The target is methylated-DNA--[protein]-cysteine S-methyltransferase from Facklamia miroungae: MLLAANYNSPIGEMRLLIEKGALTALWFRGKGQIENKLSDKYQLIASTSPEFAPIIRWLDDYFQGQRFNPIQFELKPLFQTTFRQQVWRKVAEIPYGQLTTYGEITHSLQVENKRTVSPQAVGGALAANPILLIIPCHRVLSATGDLAGYNGGIANKAWLIEHEKKKSNK

The starting binder is a nanobody, numbered sequentially along its chain: QVQLQESGGGLVQAGGSLRLSCAASGTIFRIGNMGWYRQAPGKEREFVATISSGRNAYYADSVKGRFTISRDNAKNTVYLQMNSLKPEDTAVYYCAVLVRIREFDLYWGQGTQVTVSS

Backbone model:
Amino acid sequence: MLLAANYNSPIGEMRLLIEKGALTALWFRGKGQIENKLSDKYQLIASTSPEFAPIIRWLDDYFQGQRFNPIQFELKPLFQTTFRQQVWRKVAEIPYGQLTTYGEITHSLQVENKRTVSPQAVGGALAANPILLIIPCHRVLSATGDLAGYNGGIANKAWLIEHEKKKSNK
Amino acid sequence: QVQLQESGGGLVQAGGSLRLSCAASGTIFRIGNMGWYRQAPGKEREFVATISSGRNAYYADSVKGRFTISRDNAKNTVYLQMNSLKPEDTAVYYCAVLVRIREFDLYWGQGTQVTVSS
């Protein structure tokens, strides 16, 4: 059984899903496609329920600008494949307040895997990211510095980049 | 070095219009998204609008339908047409661009004041 709670962020309501205490999804409500994929597959309960407390504390700290914010709960991302896990791990290595490109992620995977990796496949894996913020795909740009896409919406991506940049520079 | 020069701010009555512009100069080969942020007194800086190098525009909900962002890639200039202005639009408006010199970073203008009186 997937359990869900709502979270009010400065840039919109978010929803999180857990399974036995493991975070499986985190997204901005009304943005992207994840809500459509999960229709009727979870039970919404009160955010004050104790099993959400570590995740809500992480979100509070993130939006308050804590650049050192270790997770203290398990992750079990929905829709994972071996390839998606590889991409999401590389994305998770991008430091708070820093930015990289789809091409740099692709190159890093090619070096690690010792075989060709499609940049389009990397983009597809980022579009499949079910746990926004914690798998920080908002930190990934095109080679020209365009925001390109984001499951939370481009306006939120711009906000998140600015949020992290101003907290990193202090 | 990237330098950003904003212009077009000022005092306007509610319901009025202003057009902001921001020209980027310096040693620049390519500019990614260009955008506008604003900061009202006592509040955190907030996102207003951004436009990609391919001219795809995105807006904060509070300004959608009233503001239009555009850019001229030949002049490295971004514009914000602000219509139907409200007193709550009063803020210092900053332009920002995503550029890679050695690493990708946001580069900021010094800001231009917009004041909307009732």
């Amino acid at each position: 059984m997937l359990l869900a709670a709502n979270y009010n962020s400065p840039i919109g309501e978010m929803r999180l899903l857990i399974e036995k205490g493991a975070l499986t999804a985190l997204w901005f409500r009304g943005k992207g496609q994840i809500e459509n994929k999960l229709s009727d597959k979870y039970q919404l309960i009160a955010s004050t329920s104790p099993e959400f407390a570590p995740i809500i504390r992480w979100l509070d700290d993130y939006f308050q600008g804590q650049r050192f914010n270790p997770i203290q709960f398990e992750l079990k991302p929905l829709f994972q494949t071996t390839f998606r896990q590889q991409v999401w791990r590389k994305v998770a290595e991008i430091p708070y307040g820093q930015l990289t490109t789809y091409g740099e992620i692709t190159h890093s995977l090619q070096v690690e895997n010792k075989r060709t990796v499609s940049p389009q496949a990397v983009g597809g894996a980022l579009a499949a990211n079910p746990i926004l913020l914690i798998i920080p795909c908002h930190r990934v740009l095109s080679a020209t510095g365009d925001l390109a896409g984001y499951n939370g919406g481009i306006a939120n991506k711009a906000w998140l980049i600015e949020h992290e940049k101003k907290k990193s520079n202090k | 070095q990237v330098q950003l020069q904003e212009s077009g701010g000022g005092l306007v009555q509610a319901g009025g219009s202003l057009r902001l512009s921001c020209a980027a100069s310096g040693t620049i080969f390519r500019i990614g998204n260009m955008g506008w942020y604003r900061q009202a007194p006592g509040k955190e800086r907030e996102f207003v609008a951004t436009i990609s190098s391919g001219r795809n525009a995105y807006y904060a909900d509070s300004v959608k339908g009233r503001f239009t962002i555009s850019r001229d890639n030949a002049k490295n200039t971004v514009y914000l047409q602000m219509n139907s202005l409200k007193p709550e639009d009063t803020a210092v408006y900053y332009c920002a661009v995503l550029v890679r010199i050695r690493e990708f970073d946001l580069y900021w203008g010094q800001g231009t004041q917009v004041t909307v009186s009732s």

None of these binders has been made or tested, and all structures and binding effects are computed predictions.

## Trial 1: I31N

Binder residue I31, in CDR1, only grazes the target's T144, and I31N makes it polar. Predicted affinity falls. N31 still grazes T144, but nearby binder residue N33 loses its hold on the target's G145 and L147. New hydrogen bonds from the binder's N56 and Y58 to target D146 do not compensate. A hydrophobic side chain at 31 may help keep CDR1 in shape.

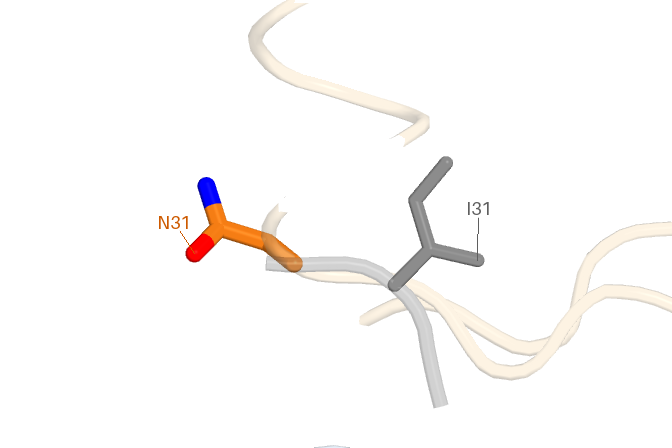
I31N, with the old side chain gray and the new one orange; target residues, blue in other close-ups, are too distant to be drawn. Here and below, any dashes link polar atoms that lie close in one sampled model; the description keeps to bonds found in a majority of the models.

## Trial 2: S52I and D105Y

S52I enlarges a CDR2 serine resting against target D146, while D105Y replaces a CDR3 aspartate that forms a salt bridge with target K165. The design ranks far lower than the parent. It cannot be placed reliably on the target, so there are no new contacts to interpret. Crowding at 52 and loss of the charge pair are both plausible causes.

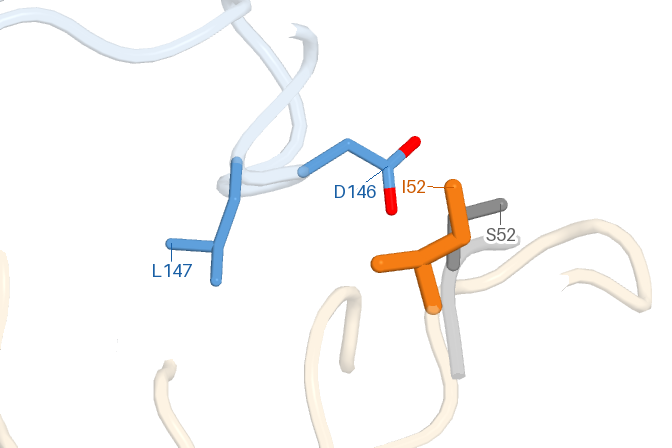
S52I beside target residues D146 and L147.

## Trial 3: I31V and S53I

I31V shortens the CDR1 residue that brushes target T144. S53I replaces a CDR2 serine that hydrogen-bonds to target D146 through its backbone and side chain. Together they are predicted to impair binding. I53 gives up those bonds and, like V31, only skims T144. In CDR3, L98 leaves target L147 and R100 loses its salt bridge with target E104. These losses may explain the drop, but neither mutation is isolated here.

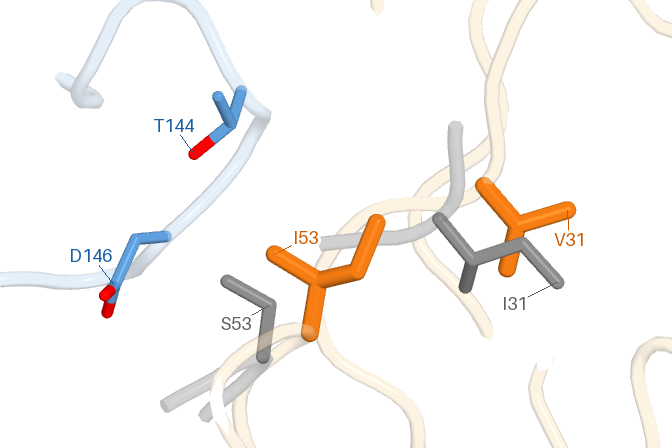
S53I and I31V with target residues T144 and D146.

## Trial 4: F104W

In CDR3, the binder's F104 lies against the target's T101, L141, A143, T144 and G145. F104W gives it a larger aromatic side chain. Predicted affinity rises, and this design becomes the parent.

W104 rests on target L141, T144 and G145, and framework residue Y37 gains packing against target A158. Meanwhile, binder E44 loses its salt bridge with target K166, and binder L98 leaves target L147. The broad indole may fit the target's loop more snugly, although the contacts alone do not explain the gain.

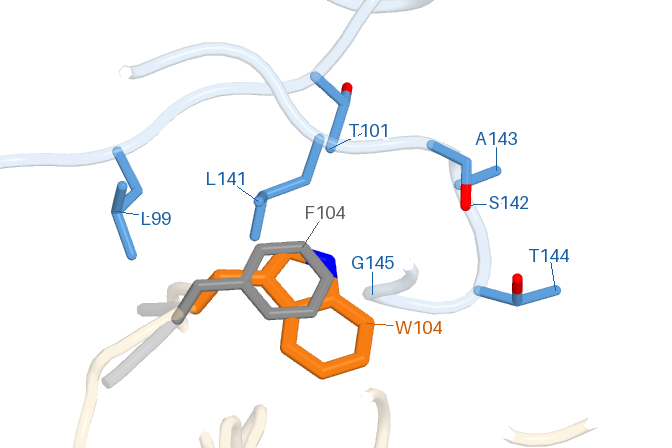
F104W among target residues L99, T101 and L141 through G145.

## Trial 5: S53I

S53I now comes alone, removing the hydroxyl of the binder serine that hydrogen-bonds to target D146. Predicted affinity is essentially unchanged, and the parent keeps its serine. I53 has only a faint contact with target T144, and the bonds to D146 disappear. Binder R30 trades its packing against T144 for a hydrogen bond to the backbone of target A143. The serine's bonds seem dispensable in this parent, perhaps because water can satisfy the same polar groups.

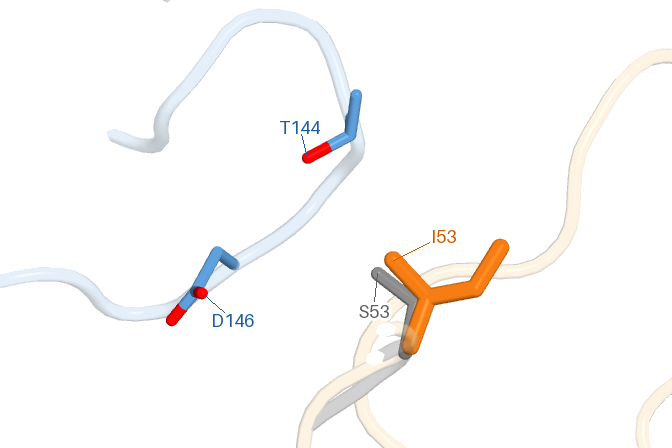
S53I near target residues T144 and D146.

## Trial 6: S53Y and L106W

S53Y puts an aromatic ring on the binder residue bonded to target D146. L106W enlarges a CDR3 leucine lying against I161, E162 and K165 of a target helix. The pair ranks much lower.

Y53 retains the backbone bond to D146, and W106 touches the same helix residues. However, binder Y37 loses its backbone-directed hydrogen bond and packing with target A158, and binder N33 loses its backbone bond to target G145. Added bulk at either site may shift the nanobody off these anchors.

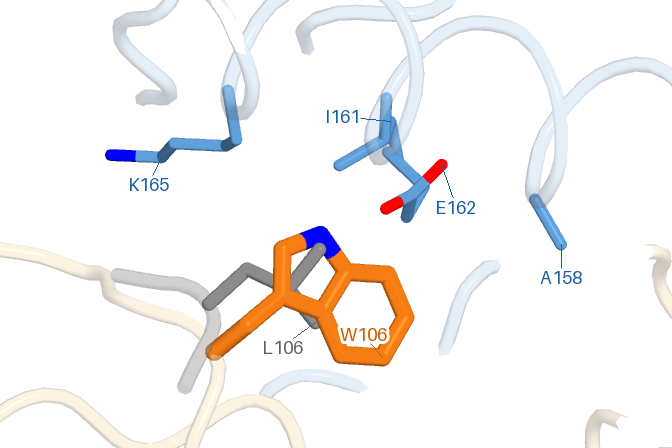
L106W against target residues A158, I161, E162 and K165.

## Trial 7: R30F and G32A

Both mutations are in CDR1: R30F replaces an arginine leaning on target T144, and G32A adds a methyl group to a glycine lightly touching target T144, G145 and D146. Predicted affinity falls sharply. No dependable model of the complex emerges, so any reason is tentative. Glycine fits spaces and backbone shapes that alanine cannot, but the phenylalanine could also be responsible.

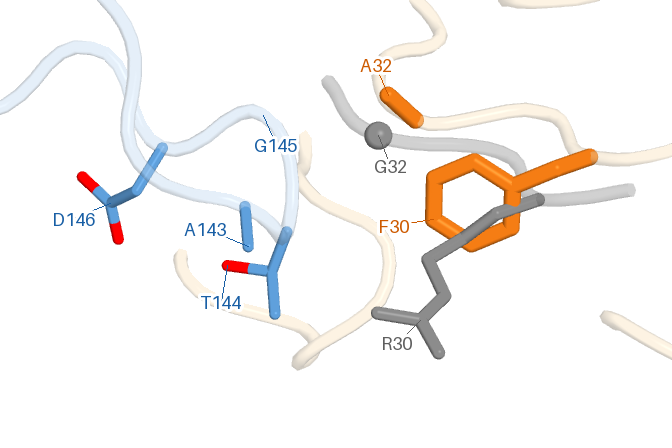
G32A and R30F with target residues A143 through D146.

## Trial 8: I31V and E103R

I31V trims the CDR1 side chain that grazes target T144. E103R reverses the charge of a CDR3 residue with no lasting target contact. This design ranks higher and becomes the parent, carrying both mutations forward with F104W.

V31 still grazes T144, and R103 just reaches target Q98, so the contacts offer little explanation. The charge reversal might improve longer-range electrostatics, or valine might settle CDR1, but neither mutation can be credited alone.

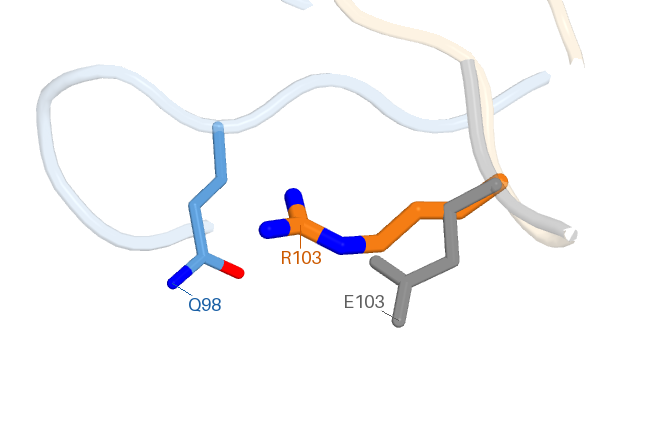
E103R near target residue Q98.

## Trial 9: N33D and S53N

The binder's N33 pairs backbone to backbone with target G145, hydrogen-bonds to the backbone of target L147 and lies against that leucine. N33D makes it acidic, while S53N replaces the serine bonded to target D146. Predicted affinity is far lower.

D33 keeps the G145 bond but loses the bond to L147, and its negative charge sits close to D146. N53 switches to the backbone of target T144. Charge repulsion is a likely contributor, and aspartate also lacks asparagine's hydrogen-bond donor.

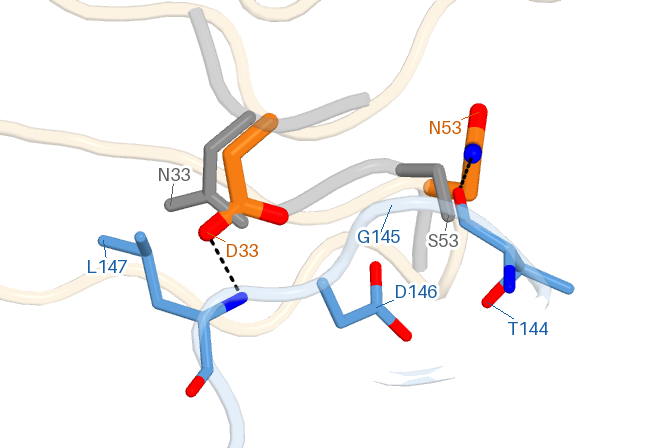
N33D and S53N alongside target residues T144 through L147.

## Trial 10: N33F and D105E

N33F puts a nonpolar ring in place of the binder asparagine that holds target G145 and L147. D105E lengthens the binder aspartate that both touches and forms a salt bridge with target K165. The combination is predicted to impair binding severely.

F33 keeps the G145 bond and contacts target L147 and I161, but its side chain cannot hydrogen-bond as the amide does. E105 hardly reaches K165, so conserving a charge need not conserve a salt bridge. Either lost polar interaction could matter.

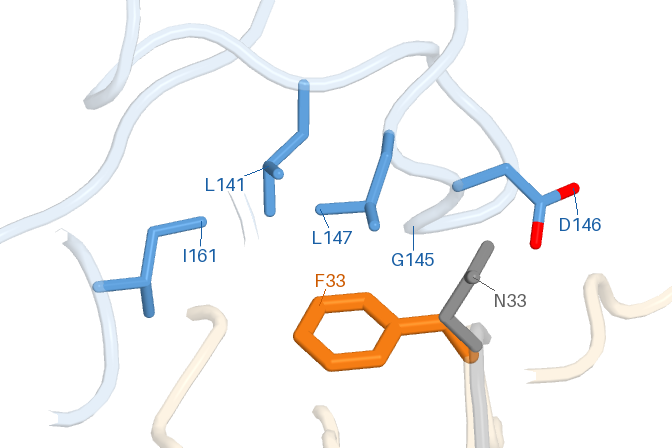
N33F among target residues L141, G145, D146, L147 and I161.

## Trial 11: T50I and S52H

In CDR2, T50I replaces a threonine in light contact with target L147 and I154, and S52H enlarges the serine next to target D146. The result ranks far below the parent. I50 sits more firmly against L147 and I154 and H52 stays on D146, but binder N33 loses its hydrogen bond to L147. The larger side chains may disturb that polar contact even as they add packing.

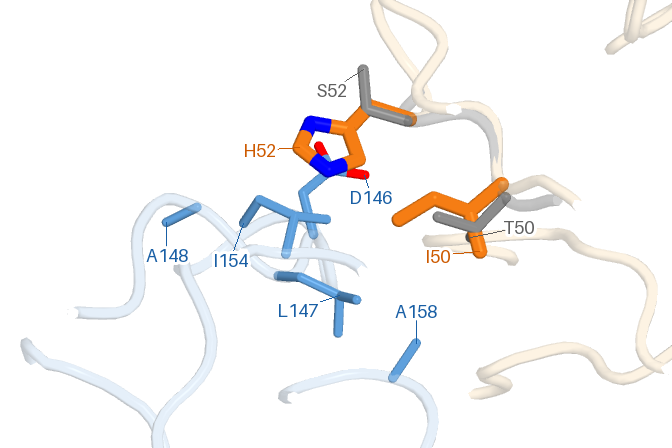
T50I and S52H with target residues D146, L147, A148, I154 and A158.

## Trial 12: S52Y and S53I

S52Y and S53I replace the adjacent binder serines that meet target D146, the first by packing and the second by hydrogen bonding. Predicted affinity falls steeply, and the binder's position on the target becomes uncertain. Because S53I alone is about neutral in an earlier parent, suspicion rests mainly on the tyrosine, which may be too large for position 52.

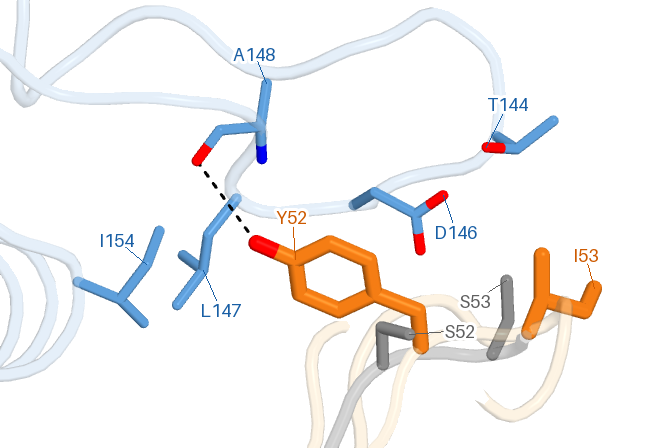
S52Y and S53I with target residues T144, D146, L147, A148 and I154.

## Trial 13: R30S

R30S swaps the long CDR1 arginine lying on target T144 for a short, neutral residue. The design ranks about level with the parent and is not carried forward. S30 makes no persistent target contact, and binder D105 loses packing against target K165 while keeping the salt bridge. The arginine's contact therefore seems to contribute little.

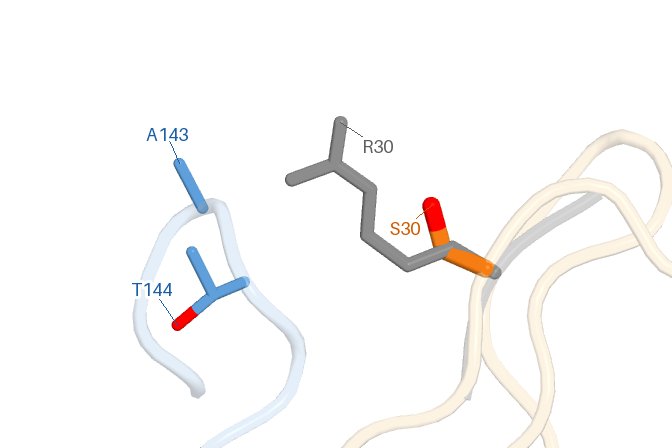
R30S near target residues A143 and T144.

## Trial 14: G32N

G32N gives a side chain to the CDR1 glycine that skims target T144, G145 and D146. Predicted affinity is much lower. N32 hydrogen-bonds to the backbone of T144, and binder W104 gains contact with target L99 and T101. Yet the binder's N33 and Y37 lose their bonds to the backbones of target G145 and A158, respectively. Making room for a side chain probably displaces the binder, which would also fit the outcome with G32A in trial 7.

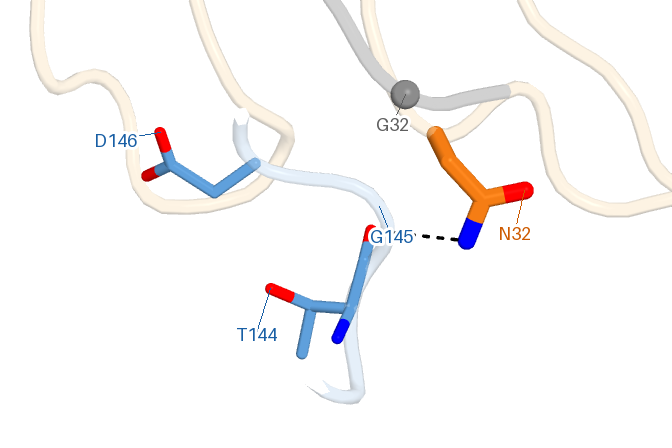
G32N beside target residues T144, G145 and D146.

## Trial 15: R103K and D105W

In CDR3, R103K keeps the positive charge that just reaches target Q98, while D105W replaces the acid paired with target K165. These mutations are predicted to impair binding greatly. K103 brushes Q98 as before, and W105 lies against K165 without a salt bridge. Losing that charge pair is the simplest explanation and agrees with trials 2 and 10, although each of these designs carries a second mutation.

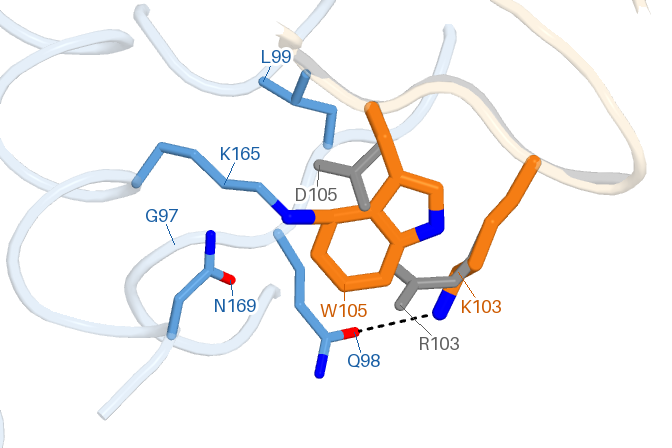
D105W and R103K with target residues G97, Q98, L99, K165 and N169.

## Trial 16: S52Q and L98T

S52Q lengthens the CDR2 residue against target D146, and L98T makes the CDR3 leucine on target L141 smaller and more polar. The design ranks far lower.

Q52 remains on D146, while T98 touches target L141 and L147 and hydrogen-bonds to the backbone of target G145. Along the target helix, however, binder Y37 loses its bond to A158, and both Y37 and binder L106 lose contact with E162. The gains on the loop may come at the expense of the fit to the helix.

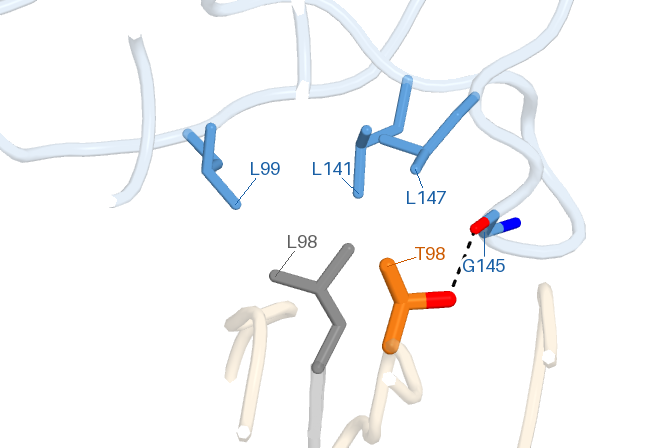
L98T among target residues L99, L141, G145 and L147.

## Trial 17: N33R

N33R places a long, positive side chain where the binder's asparagine engages target G145 and L147. A large fall in predicted affinity follows. R33 keeps the backbone bond to G145 and still touches L147, but loses the hydrogen bond to that leucine and forms no salt bridge with nearby target D146. The binder's Y37, F47 and S52 also lose packing. As in trials 9 and 10, the site appears to prefer a compact, neutral amide.

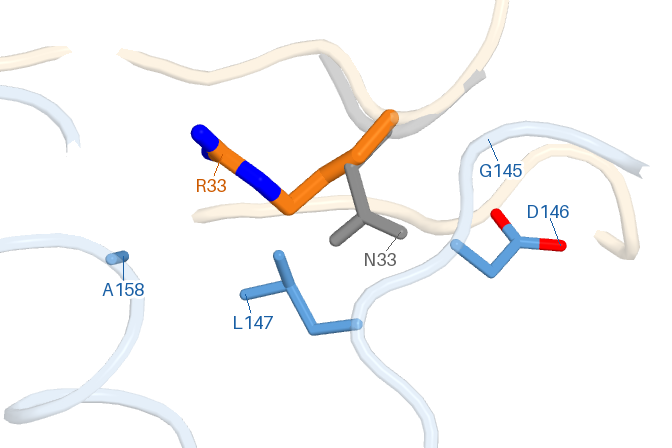
N33R with target residues G145, D146, L147 and A158.

## Trial 18: T50Y

T50Y introduces a large aromatic residue where the CDR2 threonine lightly meets target L147 and I154. Predicted affinity is far lower than the parent's. Y50 presses against both residues, and binder R100 gains a salt bridge with target E104, while framework residue W108 moves from target K165 and K166 to E162. The contacts give no clear cause, but as with T50I, filling this space may alter how the nanobody sits.

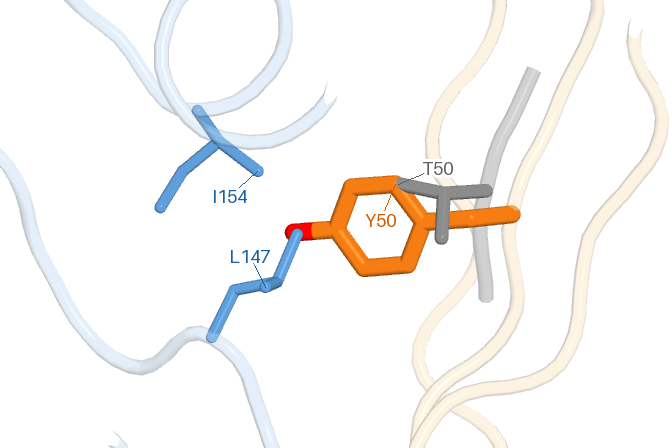
T50Y beside target residues L147 and I154.

## What the target wants

The best design is the parent from trial 8, with I31V, E103R and F104W. It ranks far higher than the starting nanobody, and its interface is modelled with confidence.

Its sequence is: QVQLQESGGGLVQAGGSLRLSCAASGTIFRVGNMGWYRQAPGKEREFVATISSGRNAYYADSVKGRFTISRDNAKNTVYLQMNSLKPEDTAVYYCAVLVRIRRWDLYWGQGTQVTVSS

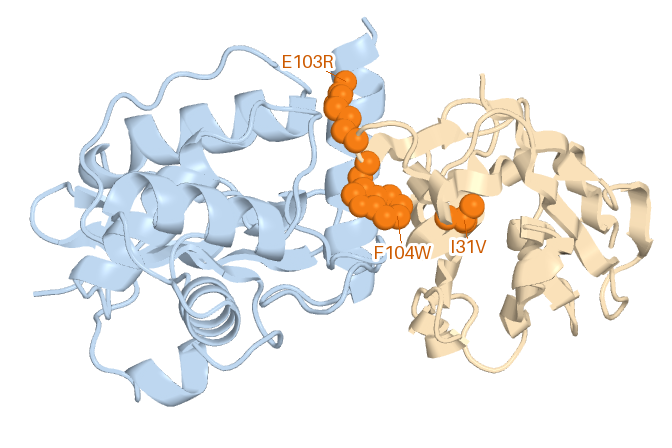
The final complex, with the target pale blue, the binder pale orange and side chains that differ from the start as orange spheres.

The predictions favor a binder that holds the target's loop from L141 to L147 together with its helix from I154 to K166. Against the loop, they favor tryptophan over phenylalanine at binder position 104, and asparagine at 33 to bond with the target backbone. Small residues suit the surrounding binder positions: glycine at 32, threonine at 50 and probably serine at 52, which is only changed alongside other mutations.

Along the helix, the favored binder keeps a short acid, D105, paired with target K165, and a medium-sized hydrophobic residue, L106, next to it. Both preferences rest on paired mutations. The binder's aromatic Y37, F47, Y58 and W108 also line this helix, and its R45 forms a salt bridge with target E162, though no trial varies them. Binder positions 30 and 53 tolerate at least some change, while V31 and R103 are favored as a pair.

The predictions argue against added bulk at binder positions 32, 50 and 52, a polar asparagine at 31, a charged or aromatic residue at 33, and loss of the salt bridge at 105. They favor preserving the hydrogen bonds to the backbones of target G145, L147 and A158 over adding new contacts at their expense.